The target is a DUF2202 domain-containing protein from Bacillota.

Target sequence: MYRNLFQGAYPFDERQTTAEYGAKGALNATSLNLPQMLTYAIQDEYLAQARYRDVLNNFGYVRQFANIQQAELRHIQALLPLFQRYQVPVPADISETFVSTPASVKQAFAGAVQAEIDNISMYNKFLSYMLPKDVRMVFTNLRNASMNHLAAFERGLARDLHE

Starting binder sequence: EETASETPFTPEDLEFFYRALELASRDDDDGDDDDDGDGSPLSRSFARFLSFFMNYDDDDDDDDFRSLLAALNDEERAFWRRFEAYRDARLRQ

Computed backbone of the complex, before any changes:
């Protein structure tokens, strides 16, 4: 099997595979409607849950990841009634295809910090739109919860840095 | 073949959920004027549960969450069971 390097490298474009999923998809979008916002929201919660489960599977029990992975299941749960109410198909959870196992627990904490920042940024972008009251309430609560998750992961990262 | 997009929540379930979310959002500081006894069976207790549910972090004890869940009435628990069952069904897809 042979590559033609002159005709152009393989399109190594993370944007084509990850740029339309979860928070990255939402943040890259130039405009959003409600079905898109709901879809990106649940995809990012799927991704957070899968990422944190991957840490537990590969490094064993770490309290922050165990507790917050369970919280991400609750975030998924909170979004599902909106899909029914607005008649939006719930996307299948393919988030594992986007998870990369970190090299260490320290790197797991650093990755989780960035993931929660992206999640918060996504919800802040959605909240800049005119939203139905029920949608706004759910998005606000999930963003606030992710701010708590961010703080917990930041504390965990700081403790690893001392040791 | 079973469809994963069926509607597990009745319109009453959705009203119940969003009414509770609204109460959770308005719970500012009226402790003397509690509404838990005014004939709104799903108001304050479920709103507290949802507030905790939405804002849970790694420092919270799972026993606290389980205690709030155990304090729900039969109607609230029935809704919660359907809610969890639907989530679990979607995650298997």
């Amino acid at each position: 099997m042979y590559r033609n390097l002159f005709q152009g490298a393989y399109p190594f474009d993370e944007r084509q595979t990850t740029a339309e999923y979860g928070a990255k998809g939402a943040l890259n979008a130039t405009s959003l409607n409600l079905p898109q916002m709901l879809t990106y929201a649940i995809q990012d919660e799927y991704l957070a849950q899968a990422r944190y489960r991957d840490v537990l599977n590969n490094f064993g029990y770490v309290r922050q990841f165990a507790n917050i992975q369970q919280a991400e299941l609750r975030h998924i749960q909170a979004l599902l009634p909106l899909f029914q109410r607005y008649q939006v198909p719930v996307p299948a959870d393919i988030s594992e295809t986007f998870v990369s196992t970190p090299a260490s627990v320290k790197q797991a904490f650093a990755g989780a910090v960035q993931a929660e920042i992206d999640n918060i940024s996504m919800y802040n972008k959605f909240l800049s739109y005119m939203l139905p009251k029920d949608v706004r309430m759910v998005f606000t609560n999930l963003r606030n919860a992710s701010m708590n998750h961010l703080a917990a992961f930041e504390r965990g990262l700081a403790r690893d840095l001392h040791e | 073949e079973e469809t994963a997009s069926e509607t597990p929540f009745t319109p009453e379930d959705l009203e119940f959920f969003y009414r509770a979310l609204e109460l959770a959002s308005r719970d500012d500081d009226d402790g003397d004027d509690d509404d838990d006894g005014d004939g709104s069976p799903l108001s304050r207790s479920f709103a507290r549960f949802l507030s905790f549910f939405m804002n849970y972090d790694d420092d919270d004890d799972d026993d606290d969450f389980r205690s709030l869940l155990a304090a729900l009435n039969d109607e609230e628990r029935a809704f919660w069971r359907r809610f969890e069952a639907y989530r679990d069904a979607r995650l298997r897809q």

Nothing here rests on a binding measurement: every structure and every effect is a prediction.

What happens when Tyr56Ala strips the ring from a binder loop residue that lies against the target's Asn67 and Arg74 and makes a backbone hydrogen bond to its His149? Computed binding stays about level, so the starting design remains the parent sequence. Alanine only grazes Arg74 and loses the hydrogen bond, but binder Asp59 gains a salt bridge to target Arg63, which may compensate.

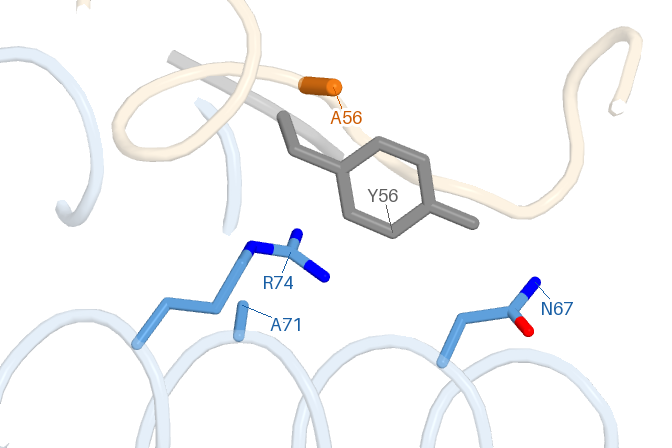
Tyr56Ala beside target Asn67, Ala71 and Arg74, with the old side chain gray, the new one orange and target residues blue. Here and below, any dashes link polar atoms that lie close in one sampled model; some don't hold up in repeat predictions, and the text doesn't count them.

Does Phe65Leu matter, at a binder helix position with no lasting hold on the target? The predicted effect is negligible, and the substitution is dropped. Leucine makes no lasting contact either.

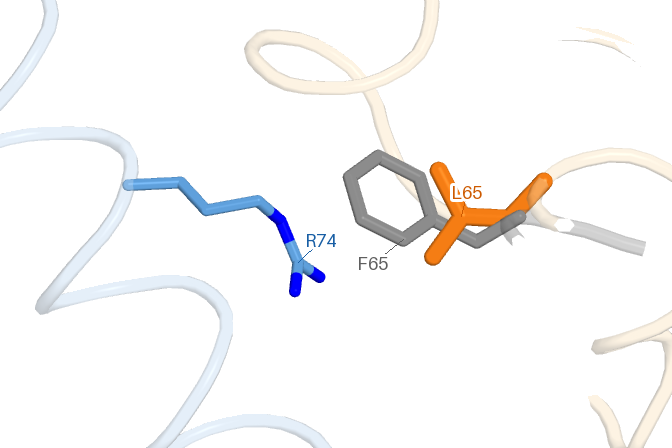
Phe65Leu with target Arg74.

What about Tyr56Phe, which removes just the hydroxyl from the ring lying against target Asn67 and Arg74? Predicted binding is essentially unchanged, and tyrosine stays. Phenylalanine lets go of Asn67 but keeps Arg74 and the backbone bond to His149, so the hydroxyl seems to add little.

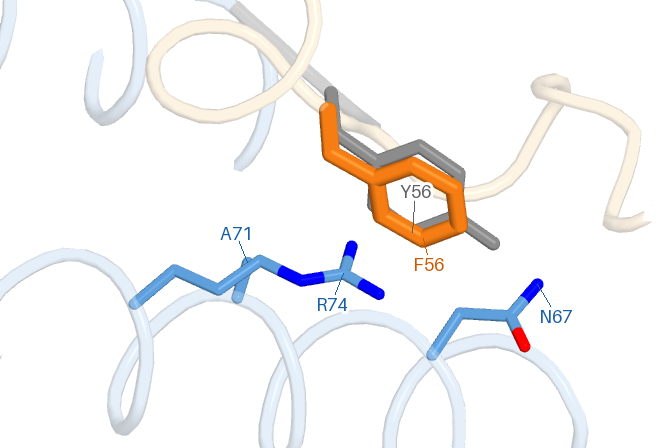
Tyr56Phe with target Asn67, Ala71 and Arg74.

How does Leu14Thr fare, where leucine in the binder's second helix rests on target Arg85? This design is predicted to bind far more tightly and becomes the parent sequence. Threonine sits against target Pro81. Binder Phe17 now reaches target Ala78, while binder Tyr18 trades Arg85 and Asp134 for Pro81 and a hydrogen bond to the Ala78 backbone. The smaller side chain probably lets the helix settle into a better fit.

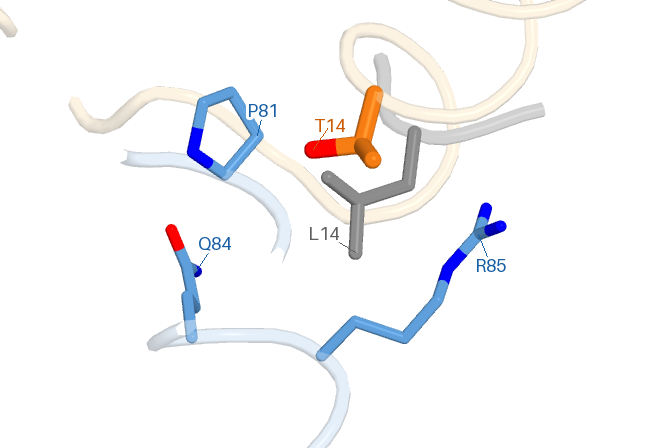
Leu14Thr with target Pro81, Gln84 and Arg85.

Can Phe83Met stand in for a ring in the binder's fifth helix that covers target Gln77 and Pro81? Computed binding goes down sharply, and the parent sequence stands. Methionine reaches only Gln77. A flat aromatic face suits proline's ring, and a flexible chain seems a poor replacement.

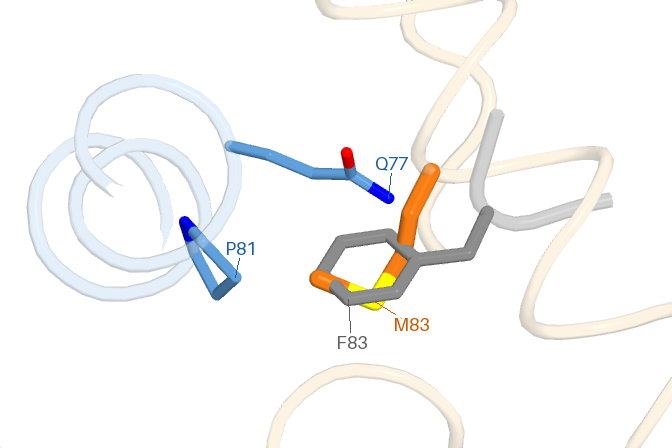
Phe83Met with target Gln77 and Pro81.

What follows from Glu84Lys, a charge reversal at a binder residue that just brushes target Gln77? It is predicted to impair binding and is discarded. Lysine brushes Gln77 too, so the contacts offer no explanation.

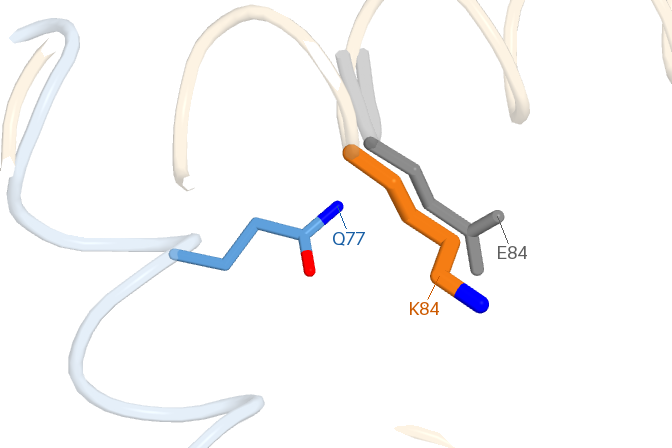
Glu84Lys with target Gln77.

And Glu22His, where the binder's glutamate leans on target Met137 from the second helix? Predicted binding is weaker, so glutamate stays. Histidine scarcely reaches Met137, and that lost packing may be the cost.

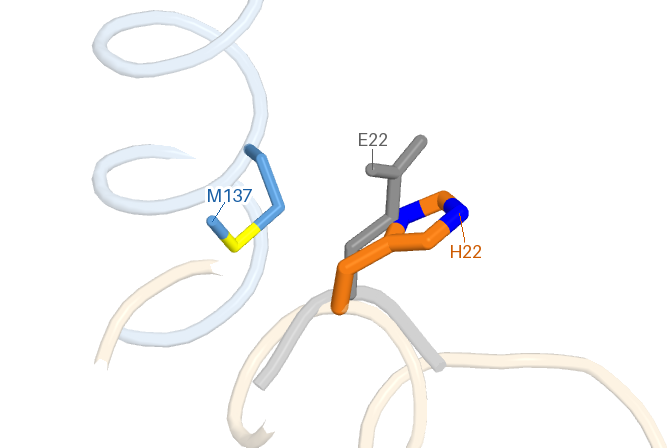
Glu22His with target Met137.

In the fifth helix, binder Arg87 lies along target Gln77 and Leu80 and hydrogen-bonds to Gln77, so what does Arg87Phe do? The predicted effect is strongly negative, and arginine is retained. The ring touches both residues but cannot make that bond, and binder Tyr86 loses its own bond to the Leu80 backbone. This site appears to need a polar tip as well as packing.

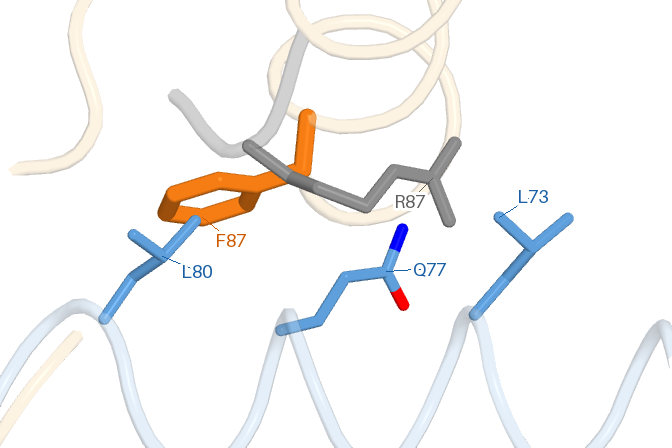
Arg87Phe with target Leu73, Gln77 and Leu80.

What if one round combines Glu15Asp, Ser25Asn and Tyr86Phe? Binder Glu15 forms a salt bridge with target Arg85, Ser25 grazes target Asn141, and Tyr86 covers target Leu80 and Pro81 while hydrogen-bonding to Gln84 and the Leu80 backbone. Computed binding goes up, and all three enter the parent sequence. Aspartate keeps the salt bridge, the longer asparagine hydrogen-bonds to Asn141, and phenylalanine packs against Leu80, Pro81 and Gln84 without hydrogen bonds. The new bond may help, but no single substitution can be credited.

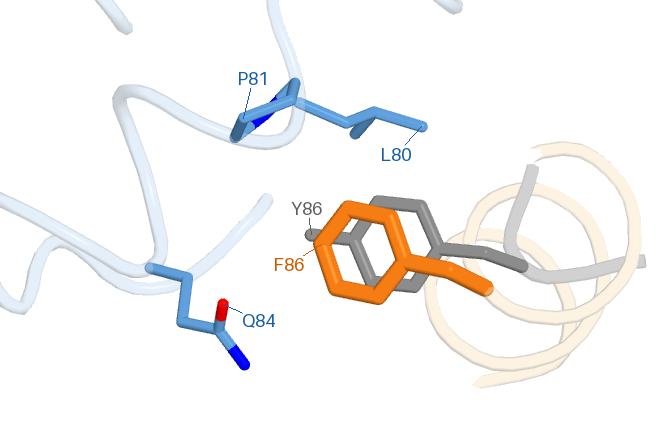
Tyr86Phe with target Leu80, Pro81 and Gln84.

How do Phe9Met, Phe17Leu and Phe83Lys work together, replacing binder rings that touch target Pro81, Ala78, and both Gln77 and Pro81, respectively? The design is predicted to bind much more weakly and is set aside. The binder shifts on the target: Leu17 keeps Ala78, but Met9 only skims Gln77 and Pro81, and Lys83 holds Gln77 alone. Uncovering Pro81 is a plausible cause, as with Phe83Met, though the three effects cannot be separated.

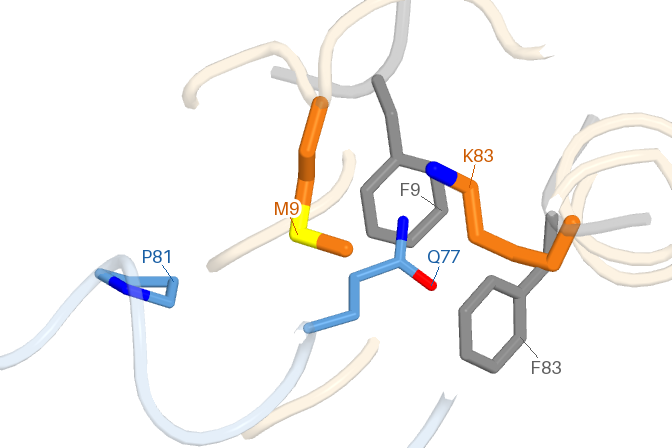
Phe9Met and Phe83Lys with target Gln77 and Pro81, the old binder overlaid on the new pose.

What does Tyr56Ala do in the current parent sequence, where the tyrosine touches target Asn67, Gln70, Ala71 and Arg74 and its backbone bonds to His149? This time it is predicted to improve binding, and it is carried forward. Alanine gives up the packing but, unlike in the first round, keeps the His149 bond. The backbone may be what counts here, although the contacts do not show why losing the ring helps. The same substitution can fare differently in a different background.

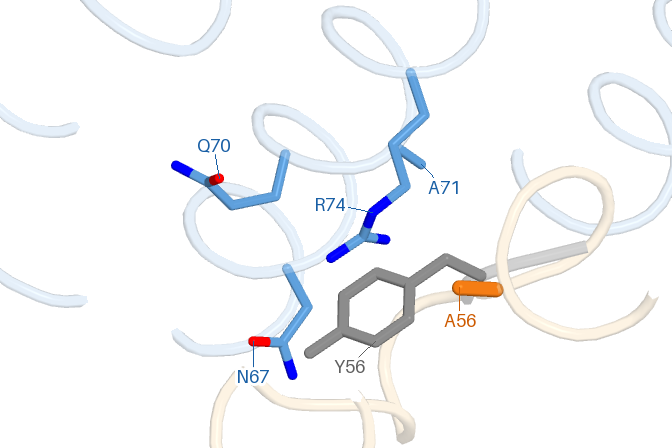
Tyr56Ala with target Asn67, Gln70, Ala71 and Arg74.

What comes of Asp29Ala, Asp58Gly and Arg92Ser? Binder Asp29 and Arg92 have no persistent target contacts, whereas the loop residue Asp58 forms salt bridges with target Arg63 and Arg155, makes backbone hydrogen bonds with Arg63 and Asn67, and nestles against Gln64, Ile68 and Ala152. Computed binding goes down, and none is kept. Ala29 and Ser92 stay clear of the target, and glycine retains only the Asn67 bond. Losing an acid between two arginines is the likeliest cause, even though binder Asp59 picks up Arg155.

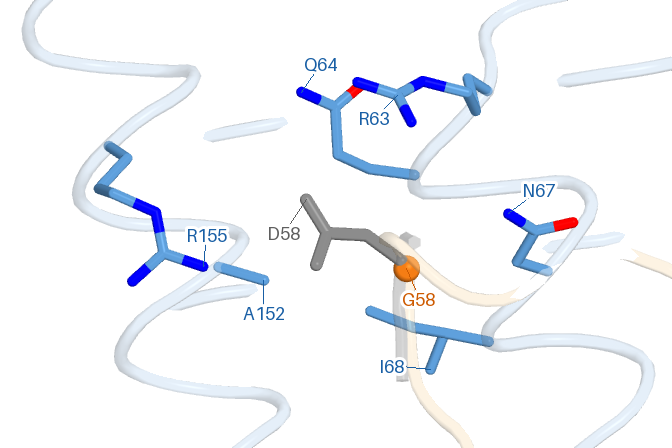
Asp58Gly with target Arg63, Gln64, Asn67, Ile68, Ala152 and Arg155.

Where do Pro11Glu, Glu22Trp and Arg90Thr lead? Binder Pro11 hardly touches target Arg85, Glu22 now pairs with target Lys133 besides resting on Met137, and Arg90 lies against target Leu80 and Gln84. The predicted effect is about neutral, leaving the parent sequence as it is. Glu11 gains a salt bridge and a backbone bond with Arg85, tryptophan keeps Met137 without the Lys133 bridge, and threonine only grazes Leu80 and Val90. Gains and losses may cancel.

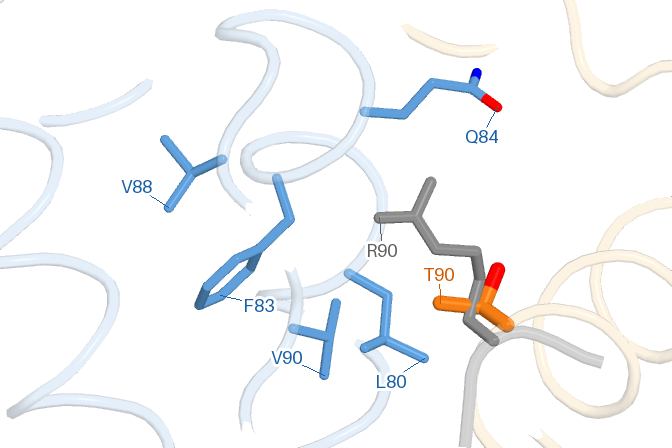
Arg90Thr with target Leu80, Phe83, Gln84, Val88 and Val90.

What about Glu22Phe, Phe53Lys and Asp57Glu? Binder Glu22 engages target Lys133 and Met137, Phe53 in the third helix rests on target Arg74 and Gln77, and Asp57 lightly touches target Asn67, Ile68, Asn148 and His149. Predicted binding is far weaker, and all three are dropped. Phe22 keeps its packing but loses the salt bridge. Glu57 gains a bridge to Arg155 and a backbone bond to Asn67, while binder Ala56 loses its His149 bond. Lys53 makes a backbone bond with Arg74 but brings two positive charges together, a likely though unisolated penalty.

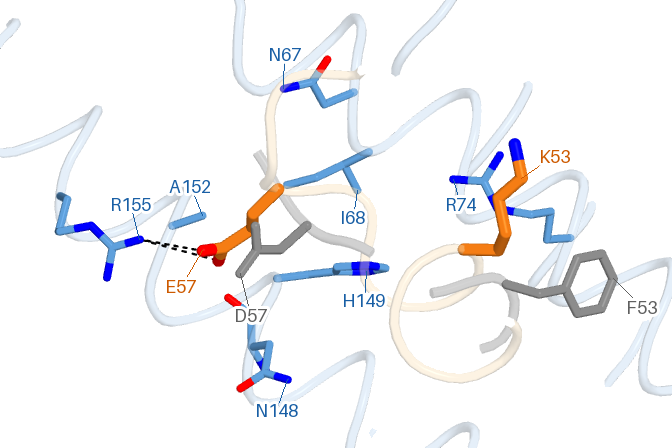
Phe53Lys and Asp57Glu with target Asn67, Ile68, Arg74, Asn148, His149, Ala152 and Arg155.

How does the binder respond to Thr14Trp, Asp61His and Trp80Ala, when Thr14 sits on target Pro81 and Arg85, and Asp61 and Trp80 just brush target Asn67 and Gln77, respectively? Computed binding goes down steeply, so the parent sequence holds. His61 and Ala80 have no lasting contacts. Trp14 spreads over Pro81, Leu82, Arg85 and Asp134, but the binder moves, breaking Asp15's salt bridge and Tyr18's bond to target Ala78. Bulk at position 14 may undo the fit that threonine allowed, though the other substitutions could contribute.

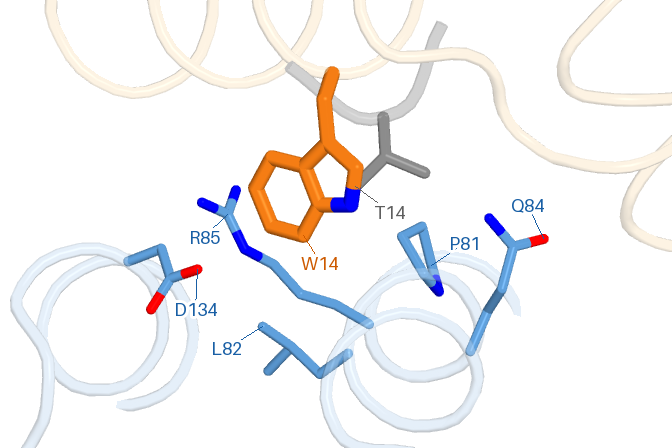
Thr14Trp with target Pro81, Leu82, Gln84, Arg85 and Asp134.

Does Asp61Ala matter, given that this binder loop residue scarcely meets target Asn67? It is predicted to impair binding, and aspartate stays. Alanine makes no lasting contact, and both the Ala56 bond to target His149 and the Glu22 bridge to target Lys133 disappear. The aspartate may act indirectly, perhaps by shaping the loop.

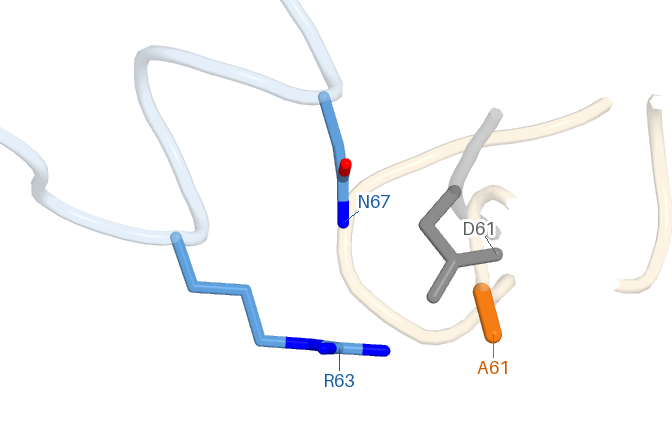
Asp61Ala with target Arg63 and Asn67.

What happens with Phe9Val, Leu21Val and Phe52Leu, which shrink binder residues resting on target Pro81, resting on Met137 and grazing Arg74, respectively? The predicted effect is strongly negative, and none is adopted. Val9 leaves Pro81 and makes a backbone bond to Gln84, while Val21 and Leu52 keep their predecessors' contacts. Binder Glu22 also loses target Lys133, and Leu91 loses target Tyr46. Thinner hydrophobic packing may be responsible, but the round does not say where.

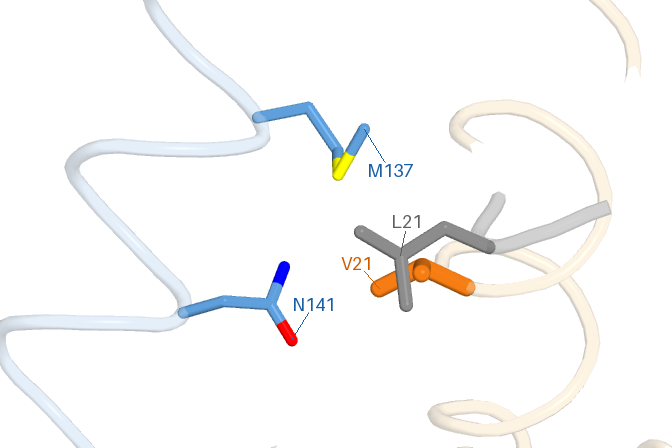
Leu21Val with target Met137 and Asn141.

The best design overall carries Leu14Thr, Glu15Asp, Ser25Asn, Tyr56Ala and Tyr86Phe. It is predicted to bind far more tightly than the starting design, with a confidently modelled interface.

Final binder sequence: EETASETPFTPEDTDFFYRALELANRDDDDGDDDDDGDGSPLSRSFARFLSFFMNADDDDDDDDFRSLLAALNDEERAFWRRFEAFRDARLRQ

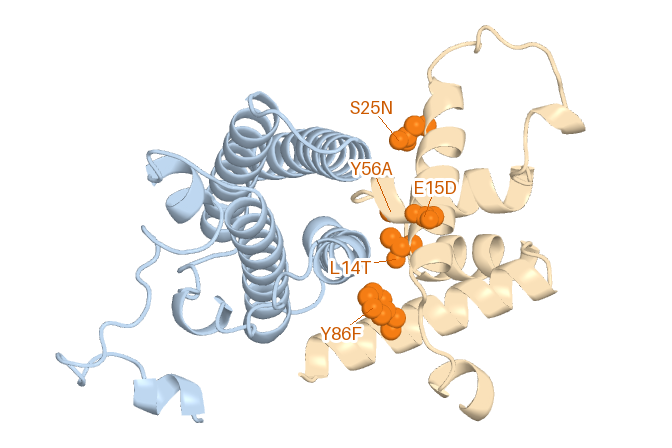
The final complex, with the target pale blue, the binder pale orange and side chains that differ from the start as orange spheres.

So what does this target want from a binder? Along its Gln77 to Arg85 stretch, the predictions favor aromatic cover for Pro81 from binder positions 9, 83 and 86, arginine at 87 to bond with Gln77, an acid at 15 facing Arg85, and a small residue at 14. Binder Tyr18, never varied, spans this stretch and the target's Asp134 to Val138. Nearby, the favored design has Leu21 and Glu22 against target Met137, with Asn25 bonding to target Asn141. In the binder's loop, the predictions favor Asp58 between target Arg63 and Arg155, an intact Asp61, and a backbone at 56 that reaches target His149, with no ring needed.

They argue against removing the ring at binder position 83 or the polar tip at 87. On the less certain evidence of combined substitutions, they also disfavor bulk at 14 and a positive charge at 53, next to the target's Arg74.